# Mutations in a minibinder against glycerol dehydrogenase

A helix-borne tyrosine stands out in this site on glycerol dehydrogenase from Acidobacteriota, offering a ring for packing and a hydroxyl for hydrogen bonding. The binder is a helical protein of 93 residues. All structures here are computed models, and all binding outcomes are predictions drawn from them.

Target sequence: MKENPHLEHYPLAEKQRERLKTPSGLPFQEITLEAALQGKIKMSDLRVTAEALEIQAQLAENAGRPQLAANLRRAAELAGIPEDRIMAIYNALRPGRASQVELLELAHSLENEYQAPRCAMLLREAAKAYFEP

Starting binder: SPYEKMAKILGRHFFGEDDFEEFIELLENDDDLKELLEKMDEAVVNGDEEKLVKLIIKAMKNHPKLGPIAGYRGSPFVILFMVVLLVEILKRS

Computed backbone of the complex, before any changes:
């Protein structure tokens, strides 16, 4: 009798991968370099759902990797954020690009407009690291 | 320095301590990976989504250690953007 259903994901995950589609409906098997060169792959085709990331976080906890689980849950927050917004955050974090106030305003937006408190905490840490002794 | 503090914060949040050290070693020892990540950063700055998609897929195929370290923690695009940002911060520290 099997006692840990989470450890059975290896064969199922491989079979599920063959049947999985991106949120845009593109089968994962079609995400190839050749298709990308032909312009058939969009950024949205590379996204993973928040549900998939939460499942992976639970597997990481069950495997005794709580820091990986925390990282996966922070990534799950990003899955719901428009890519233009993510690119704006990325550019603001580049050295010399944003003031401390601008980073804190982005953190506030992540927490209150996008329900992304783990990402907001990261931005607040970044603001301290750049601008405080 | 503030850049060293930032690199440690990003490393902790994206990789965990063991994976972060492995990623830094990979980056320091693989000039092709550095060049690829620099091209990704340029594509982000220029807003060239189509080029960025090609570069992300190329990185995942040619550098399979990126997958376990970073790639499945979200959109490969988001994770690779954060890796490129970390590389830029480390260059300044």
């Amino acid at each position: 009798m099997k006692e840990n259903p989470h450890l059975e994901h290896y064969p199922l995950a491989e079979k599920q991968r063959e049947r999985l589609k991106t949120p845009s409906g593109l089968p994962f098997q079609e995400i190839t370099l050749e298709a990308a060169l032909q312009g058939k792959i969009k950024m949205s085709d590379l996204r993973v759902t928040a549900e998939a990331l939460e499942i992976q976080a639970q597997l990481a906890e069950n495997a005794g990797r709580p820091q990986l689980a925390a990282n996966l849950r922070r990534a799950a927050e990003l899955a719901g954020i428009p890519e233009d917004r993510i690119m704006a955050i990325y550019n603001a974090l580049r050295p010399g690009r944003a003031s401390q106030v601008e980073l804190l305003e982005l953190a506030h937006s992540l927490e209150n407009e996008y329900q992304a408190p783990r990402c907001a905490m990261l931005l607040r840490e970044a603001a301290k690291a750049y601008f405080e002794p | 320095s503030p850049y060293e503090k930032m690199a440690k914060i990003l490393g902790r949040h994206f990789f965990g301590e063991d994976d972060f050290e492995e990623f830094i070693e990979l980056l320091e020892n693989d000039d092709d990976l550095k060049e690829l990540l620099e091209k990704m950063d340029e594509a982000v700055v220029n807003g060239d989504e189509e080029k960025l998609v090609k570069l992300i897929i190329k990185a995942m195929k040619n550098h399979p250690k990126l997958g376990p370290i970073a790639g499945y923690r979200g959109s490969p695009f988001v994770i690779l953007f954060m890796v490129v940002l970390l590389v830029e911060i480390l260059k300044r520290s």

The tyrosine, target Y90, initially hydrogen-bonds to binder D41 and lies against binder V44, F81 and L85. Binder helix 4 covers a nonpolar patch around target M43 and L46, while helix 1 rests on target A129 and Y130. Each mutant is built from the best design so far and compared with it.

## Y3->N and R92->E

The pair Y3->N and R92->E is computed to be unfavorable. Binder Y3 in helix 1 originally touches target P95 and Y130, and binder R92 in helix 6 also meets that proline. The mutant cannot be placed reliably. Losing the aromatic ring is a plausible cause, though this pair does not isolate it.

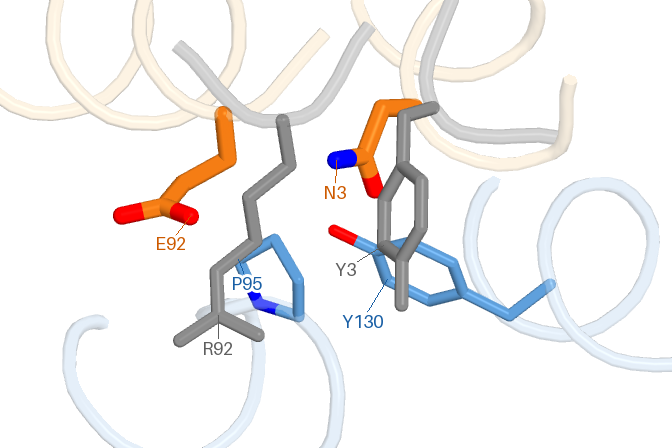
Y3->N and R92->E near target P95 and Y130, with old side chains gray, new ones orange and target residues blue. Throughout, dashed lines are the polar contacts of just the one model drawn; the text follows the consensus of the predictions, so the two can differ.

## V53->I

V53->I is computed to be favorable and is carried forward. This helix 4 position keeps its contacts with target I41, M43 and L46 and now reaches K42. The extra carbon probably fills the nonpolar patch better while preserving valine's branched shape.

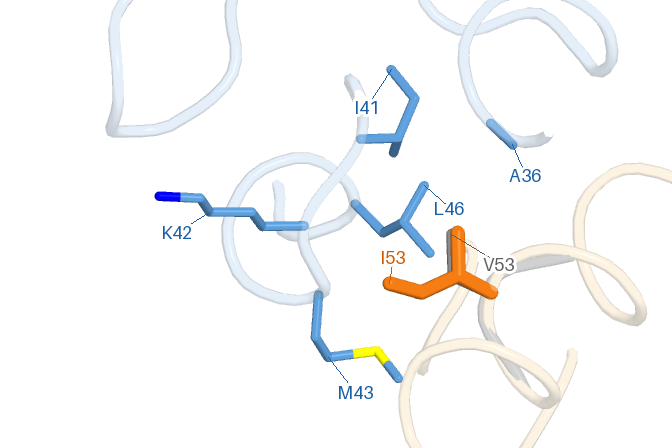
V53->I beside target I41, K42, M43 and L46.

## E49->A

For E49->A, the computed effect is strongly unfavorable. The helix 4 glutamate lies against target M43, and the alanine mutant has no dependable bound arrangement. Alanine may be too short to cover the methionine.

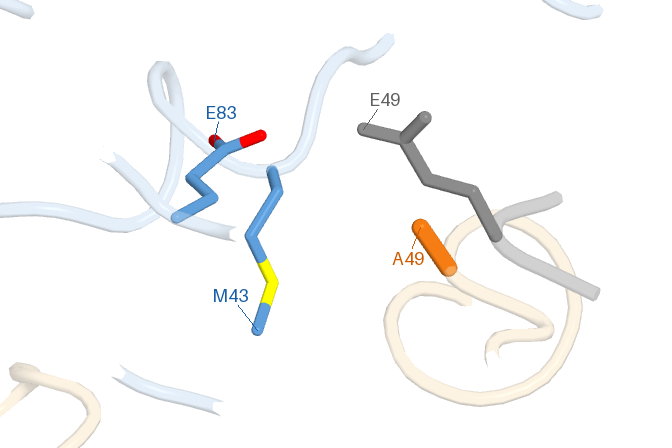
E49->A with target M43 and E83.

## I57->V and R92->S

Together, I57->V and R92->S are computed to be unfavorable. Binder I57 in helix 4 contacts target I31, T32, L33 and L46, and binder R92 contacts target P95. Both replacements offer less packing surface, but the mutant's placement is too uncertain to show what is lost.

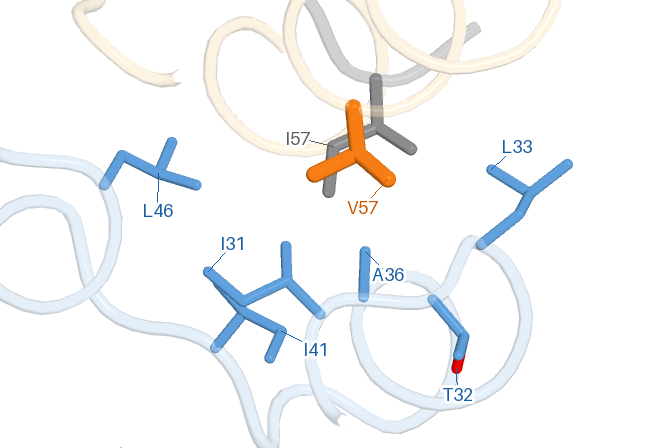
I57->V among target I31, T32, L33 and L46.

## I53->F

I53->F is computed to be unfavorable. Isoleucine fits against target I41, K42, M43 and L46, whereas phenylalanine yields no trustworthy complex. With valine also inferior, the patch appears to prefer an intermediate size.

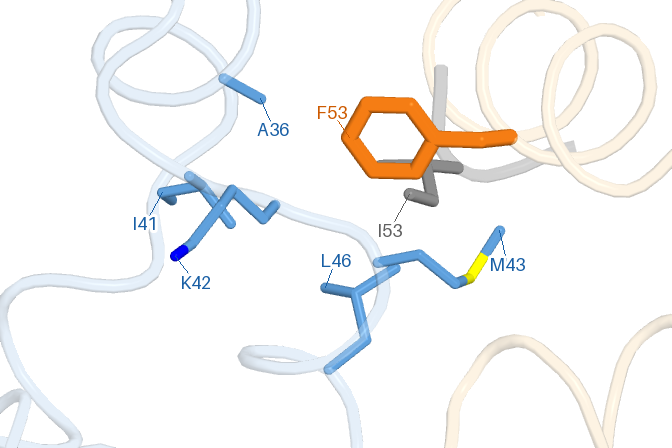
I53->F beside target I41, K42, M43 and L46.

## H13->A and G16->E

Combining H13->A with G16->E is computed to be favorable, giving a new best design so far. In helix 1, alanine gives up histidine's side-chain hydrogen bonds to target R74 and E125. It retains contact with target L122 and a backbone hydrogen bond to R74, and adds one to N71.

The loop glutamate, replacing a glycine with little contact, meets target L68 and takes over the salt bridge to target R65 from binder D19. Helix 6 also gains packing on target L78, I86 and M87. Neither mutation can be credited alone.

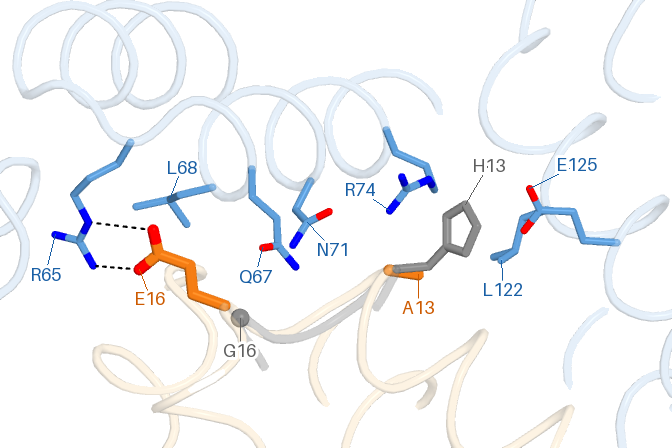
H13->A and G16->E with target R65, L68, N71, R74, L122 and E125.

## G74->A

G74->A is computed to be strongly unfavorable. The loop glycine only grazes the target, while alanine touches target L53 and forms a backbone hydrogen bond with V48. However, binder F77 leaves target R47 and binder F81 leaves target L78, so the local gain may come at the expense of helix 6.

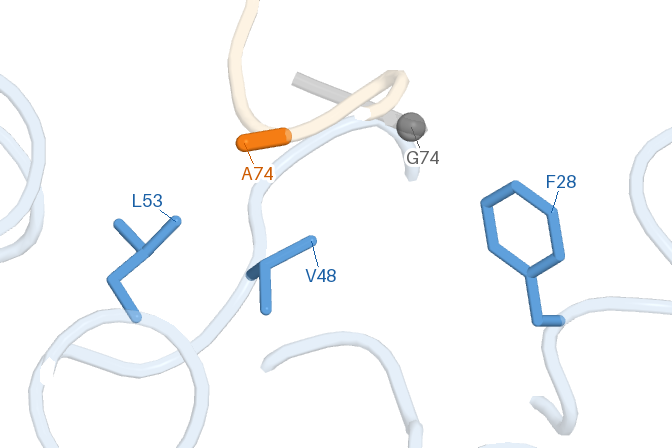
G74->A near target F28, V48 and L53.

## E88->R

The charge reversal E88->R is predicted to be highly unfavorable. The helix 6 glutamate sits at the margin of target Y90, R94 and P95. Arginine presses against the latter two, bringing positive charges together, and repulsion from target R94 likely outweighs the added packing.

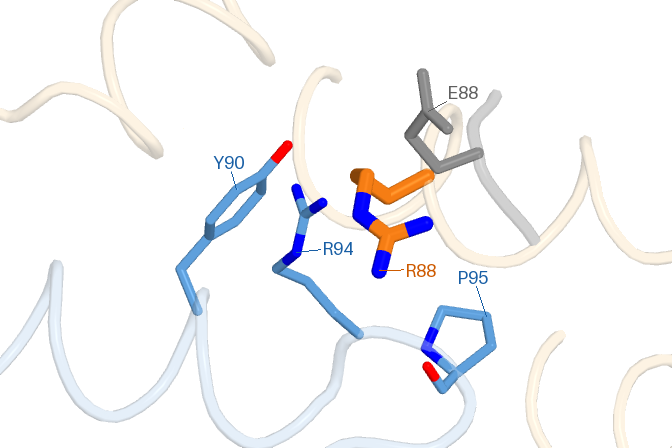
E88->R beside target Y90, R94 and P95.

## G74->Y

G74->Y is computed to be roughly neutral, so glycine stays. Tyrosine only brushes target V48, and binder V45 loses contact with target R94. Size alone therefore cannot explain the alanine penalty, and the contacts leave the difference unresolved.

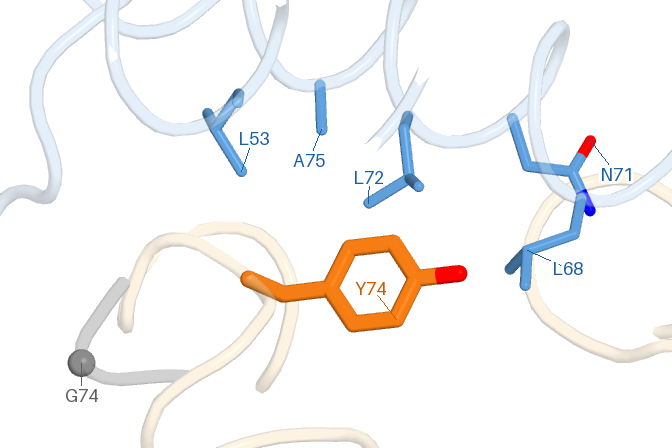
G74->Y near target L53, L68, N71, L72 and A75, with the old binder overlaid on the new pose.

## F14->M and G67->D

F14->M with G67->D is computed to be unfavorable. Either residue at binder position 14 just skims target N71, while the helix 5 aspartate gains a salt bridge to target R17. Packing on target R47, M87 and R94 is lost elsewhere, which may cost more than the bridge provides.

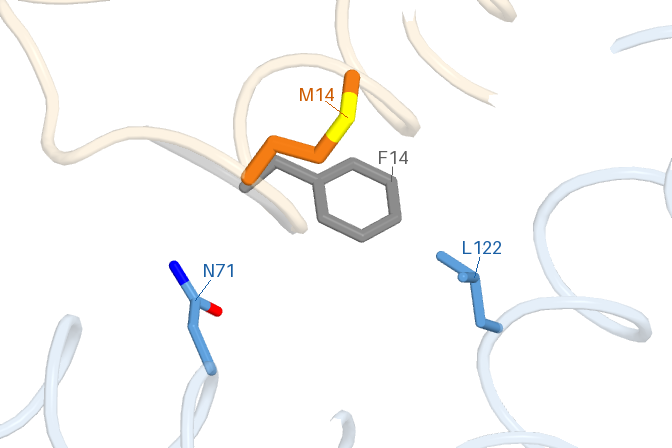
F14->M near target N71 and L122.

## V84->E

V84->E has a strongly unfavorable computed effect. The helix 6 valine rests on target Y90, and the mutant lacks a reliable pose. Placing a carboxylate against the ring probably costs hydration as well as nonpolar packing.

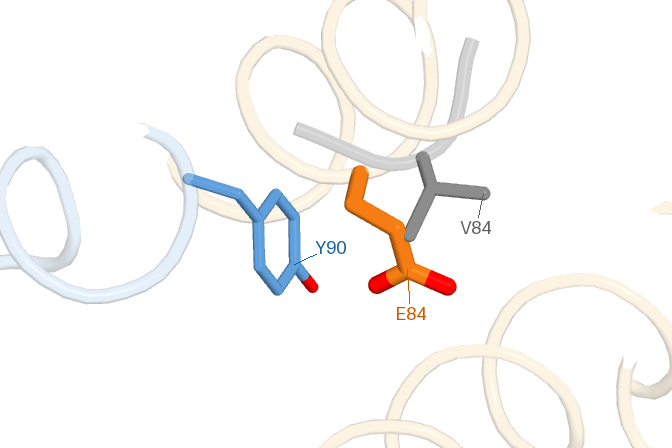
V84->E beside target Y90.

## F14->P, F15->W, R73->V and L80->I

The combination of F14->P, F15->W, R73->V and L80->I is computed to be strongly unfavorable. Beforehand, binder F14 makes little contact, the F15 backbone bonds to target Q67, binder R73 forms a salt bridge with target E14, and binder L80 touches target M87 and Y90. No credible complex emerges afterward. Proline may distort helix 1 and valine cannot keep the bridge, but these effects are inseparable here.

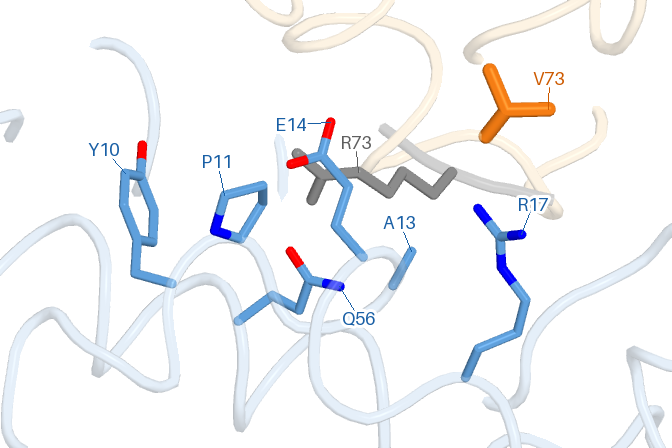
R73->V near target E14, R17 and Q56.

## I57->V and G74->A

Pairing I57->V with G74->A is computed to be highly unfavorable. Valine trades target I41 and L46 for A36, alanine scarcely reaches target V48, and helix 6 loses contacts with target L46 and M87. The similar result for G74->A alone suggests that alanine accounts for much of the penalty.

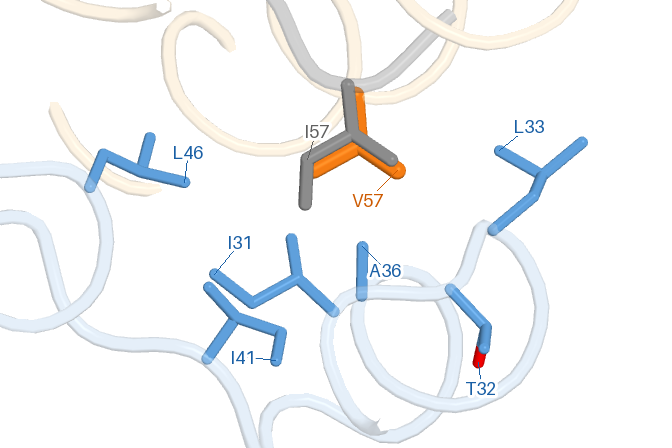
I57->V among target I31, L33, A36, I41 and L46.

## K5->R, I57->V, F81->L and R92->E

As a set, K5->R, I57->V, F81->L and R92->E are computed to be favorable, and all are kept. Binder R5 retains lysine's hydrogen bond to the target E132 backbone and adds one to that of A129. Binder V57 exchanges target L33 and I41 for A36. In helix 6, L81 meets target Y90, whereas phenylalanine touches target L78, I86, I89 and L93.

Binder E92 still contacts target P95 and removes a positive charge near target R94, plausibly easing repulsion. I57->V and R92->E also occur in unfavorable mutants, so their individual value is uncertain.

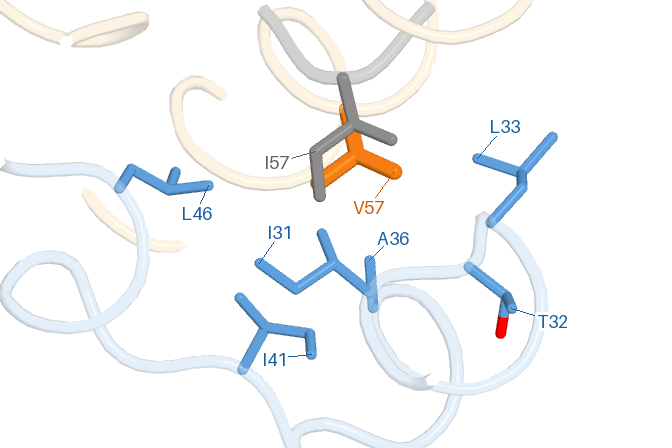
I57->V with target I31, T32, L33, A36, I41 and L46.

## F14->M and S75->D

The prediction for F14->M with S75->D is favorable, and both enter the best design so far. The loop serine touches target V48, while aspartate meets target L53 and forms a salt bridge with R47. Binder position 14 remains peripheral, making the charge pair the likelier, though unproven, explanation.

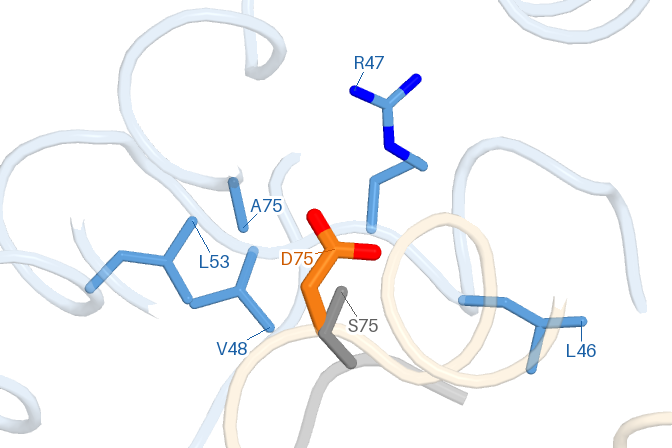
S75->D beside target R47, V48 and L53.

## I56->A and L85->I

I56->A with L85->I is computed to be strongly unfavorable. Binder I56 covers target L46, and binder L85 sits among target Y90, L93 and R94. The mutant's pose is unresolved. Alanine may leave a cavity, and isoleucine's different branching may fit poorly.

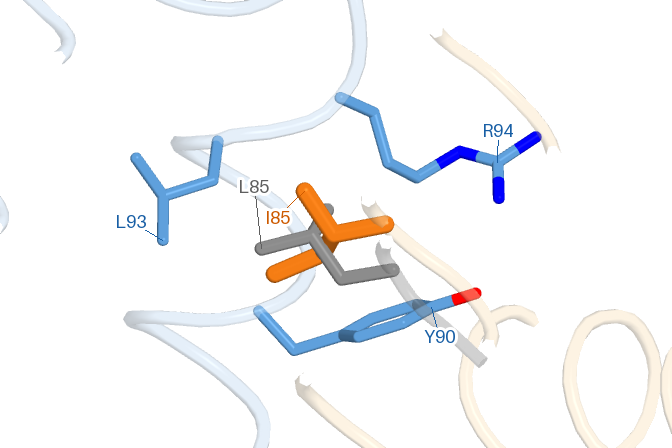
L85->I among target Y90, L93 and R94.

## D31->P

D31->P is computed to be favorable and is retained. Neither residue at this helix 3 position steadily touches the target. Elsewhere, the binder I69 backbone gains a hydrogen bond to target R65, and binder V78 leaves target L78. Any benefit is presumably indirect.

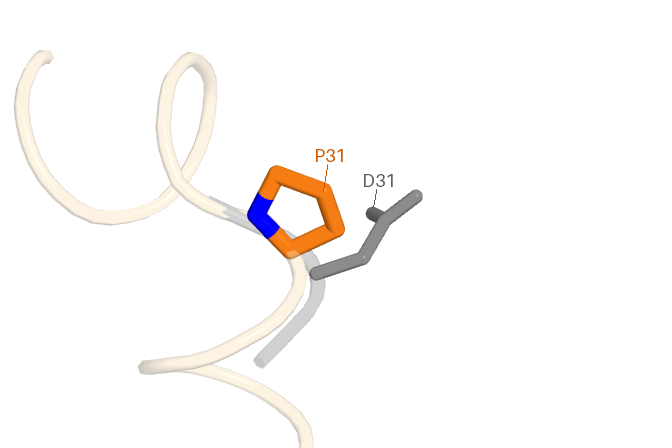
D31->P, with no target residue close enough to draw.

## E38->D

E38->D is computed to be unfavorable, so glutamate stays. This helix 3 position has no persistent target contact in either form. Binder E16 loses interactions with target R65, P66 and Q67 while helix 1 gains others. Aspartate's weaker helix preference may matter, but the contacts give no clear cause.

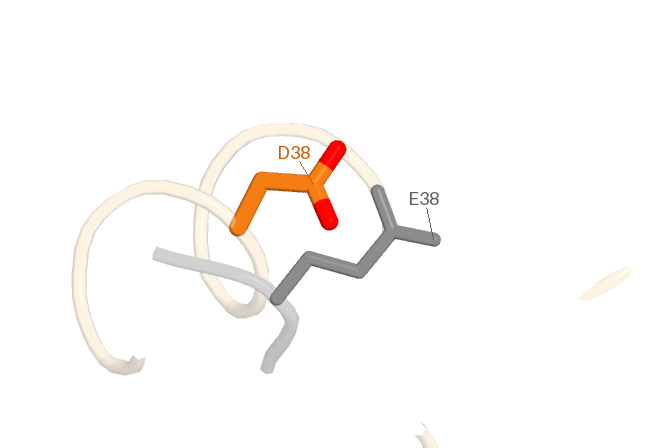
E38->D, with no target residue near enough to show.

## The final design and the target's preferences

The best design overall carries K5->R, H13->A, F14->M, G16->E, D31->P, V53->I, I57->V, S75->D, F81->L and R92->E. It is computed to be far more favorable than the start, with a confidently modeled interface.

Final binder: SPYERMAKILGRAMFEEDDFEEFIELLENDPDLKELLEKMDEAVVNGDEEKLIKLIVKAMKNHPKLGPIAGYRGDPFVILLMVVLLVEILKES

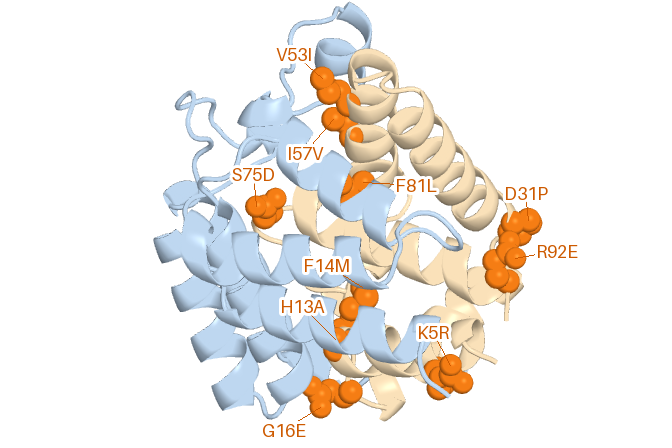
The final complex, with the target pale blue, the binder pale orange and mutated side chains as orange spheres.

The predictions favor nonpolar coverage of two main patches. Binder V44, L81, V84 and L85 surround target Y90, with binder D41 supplying a hydrogen bond. Binder I53, I56 and F77 cover the patch at target M43 and L46, where position 53 prefers isoleucine to valine or phenylalanine. Binder Y3 and M6 add packing on target Y130.

Around these patches, the favored designs set acidic side chains against target arginines: binder D75 at R47, E16 and D19 near R65, and D41 at R94. A new salt bridge may not compensate for lost packing, however. The predictions argue against arginine at binder position 88, glutamate at 84, alanine at 49 or 74, and aspartate at 38.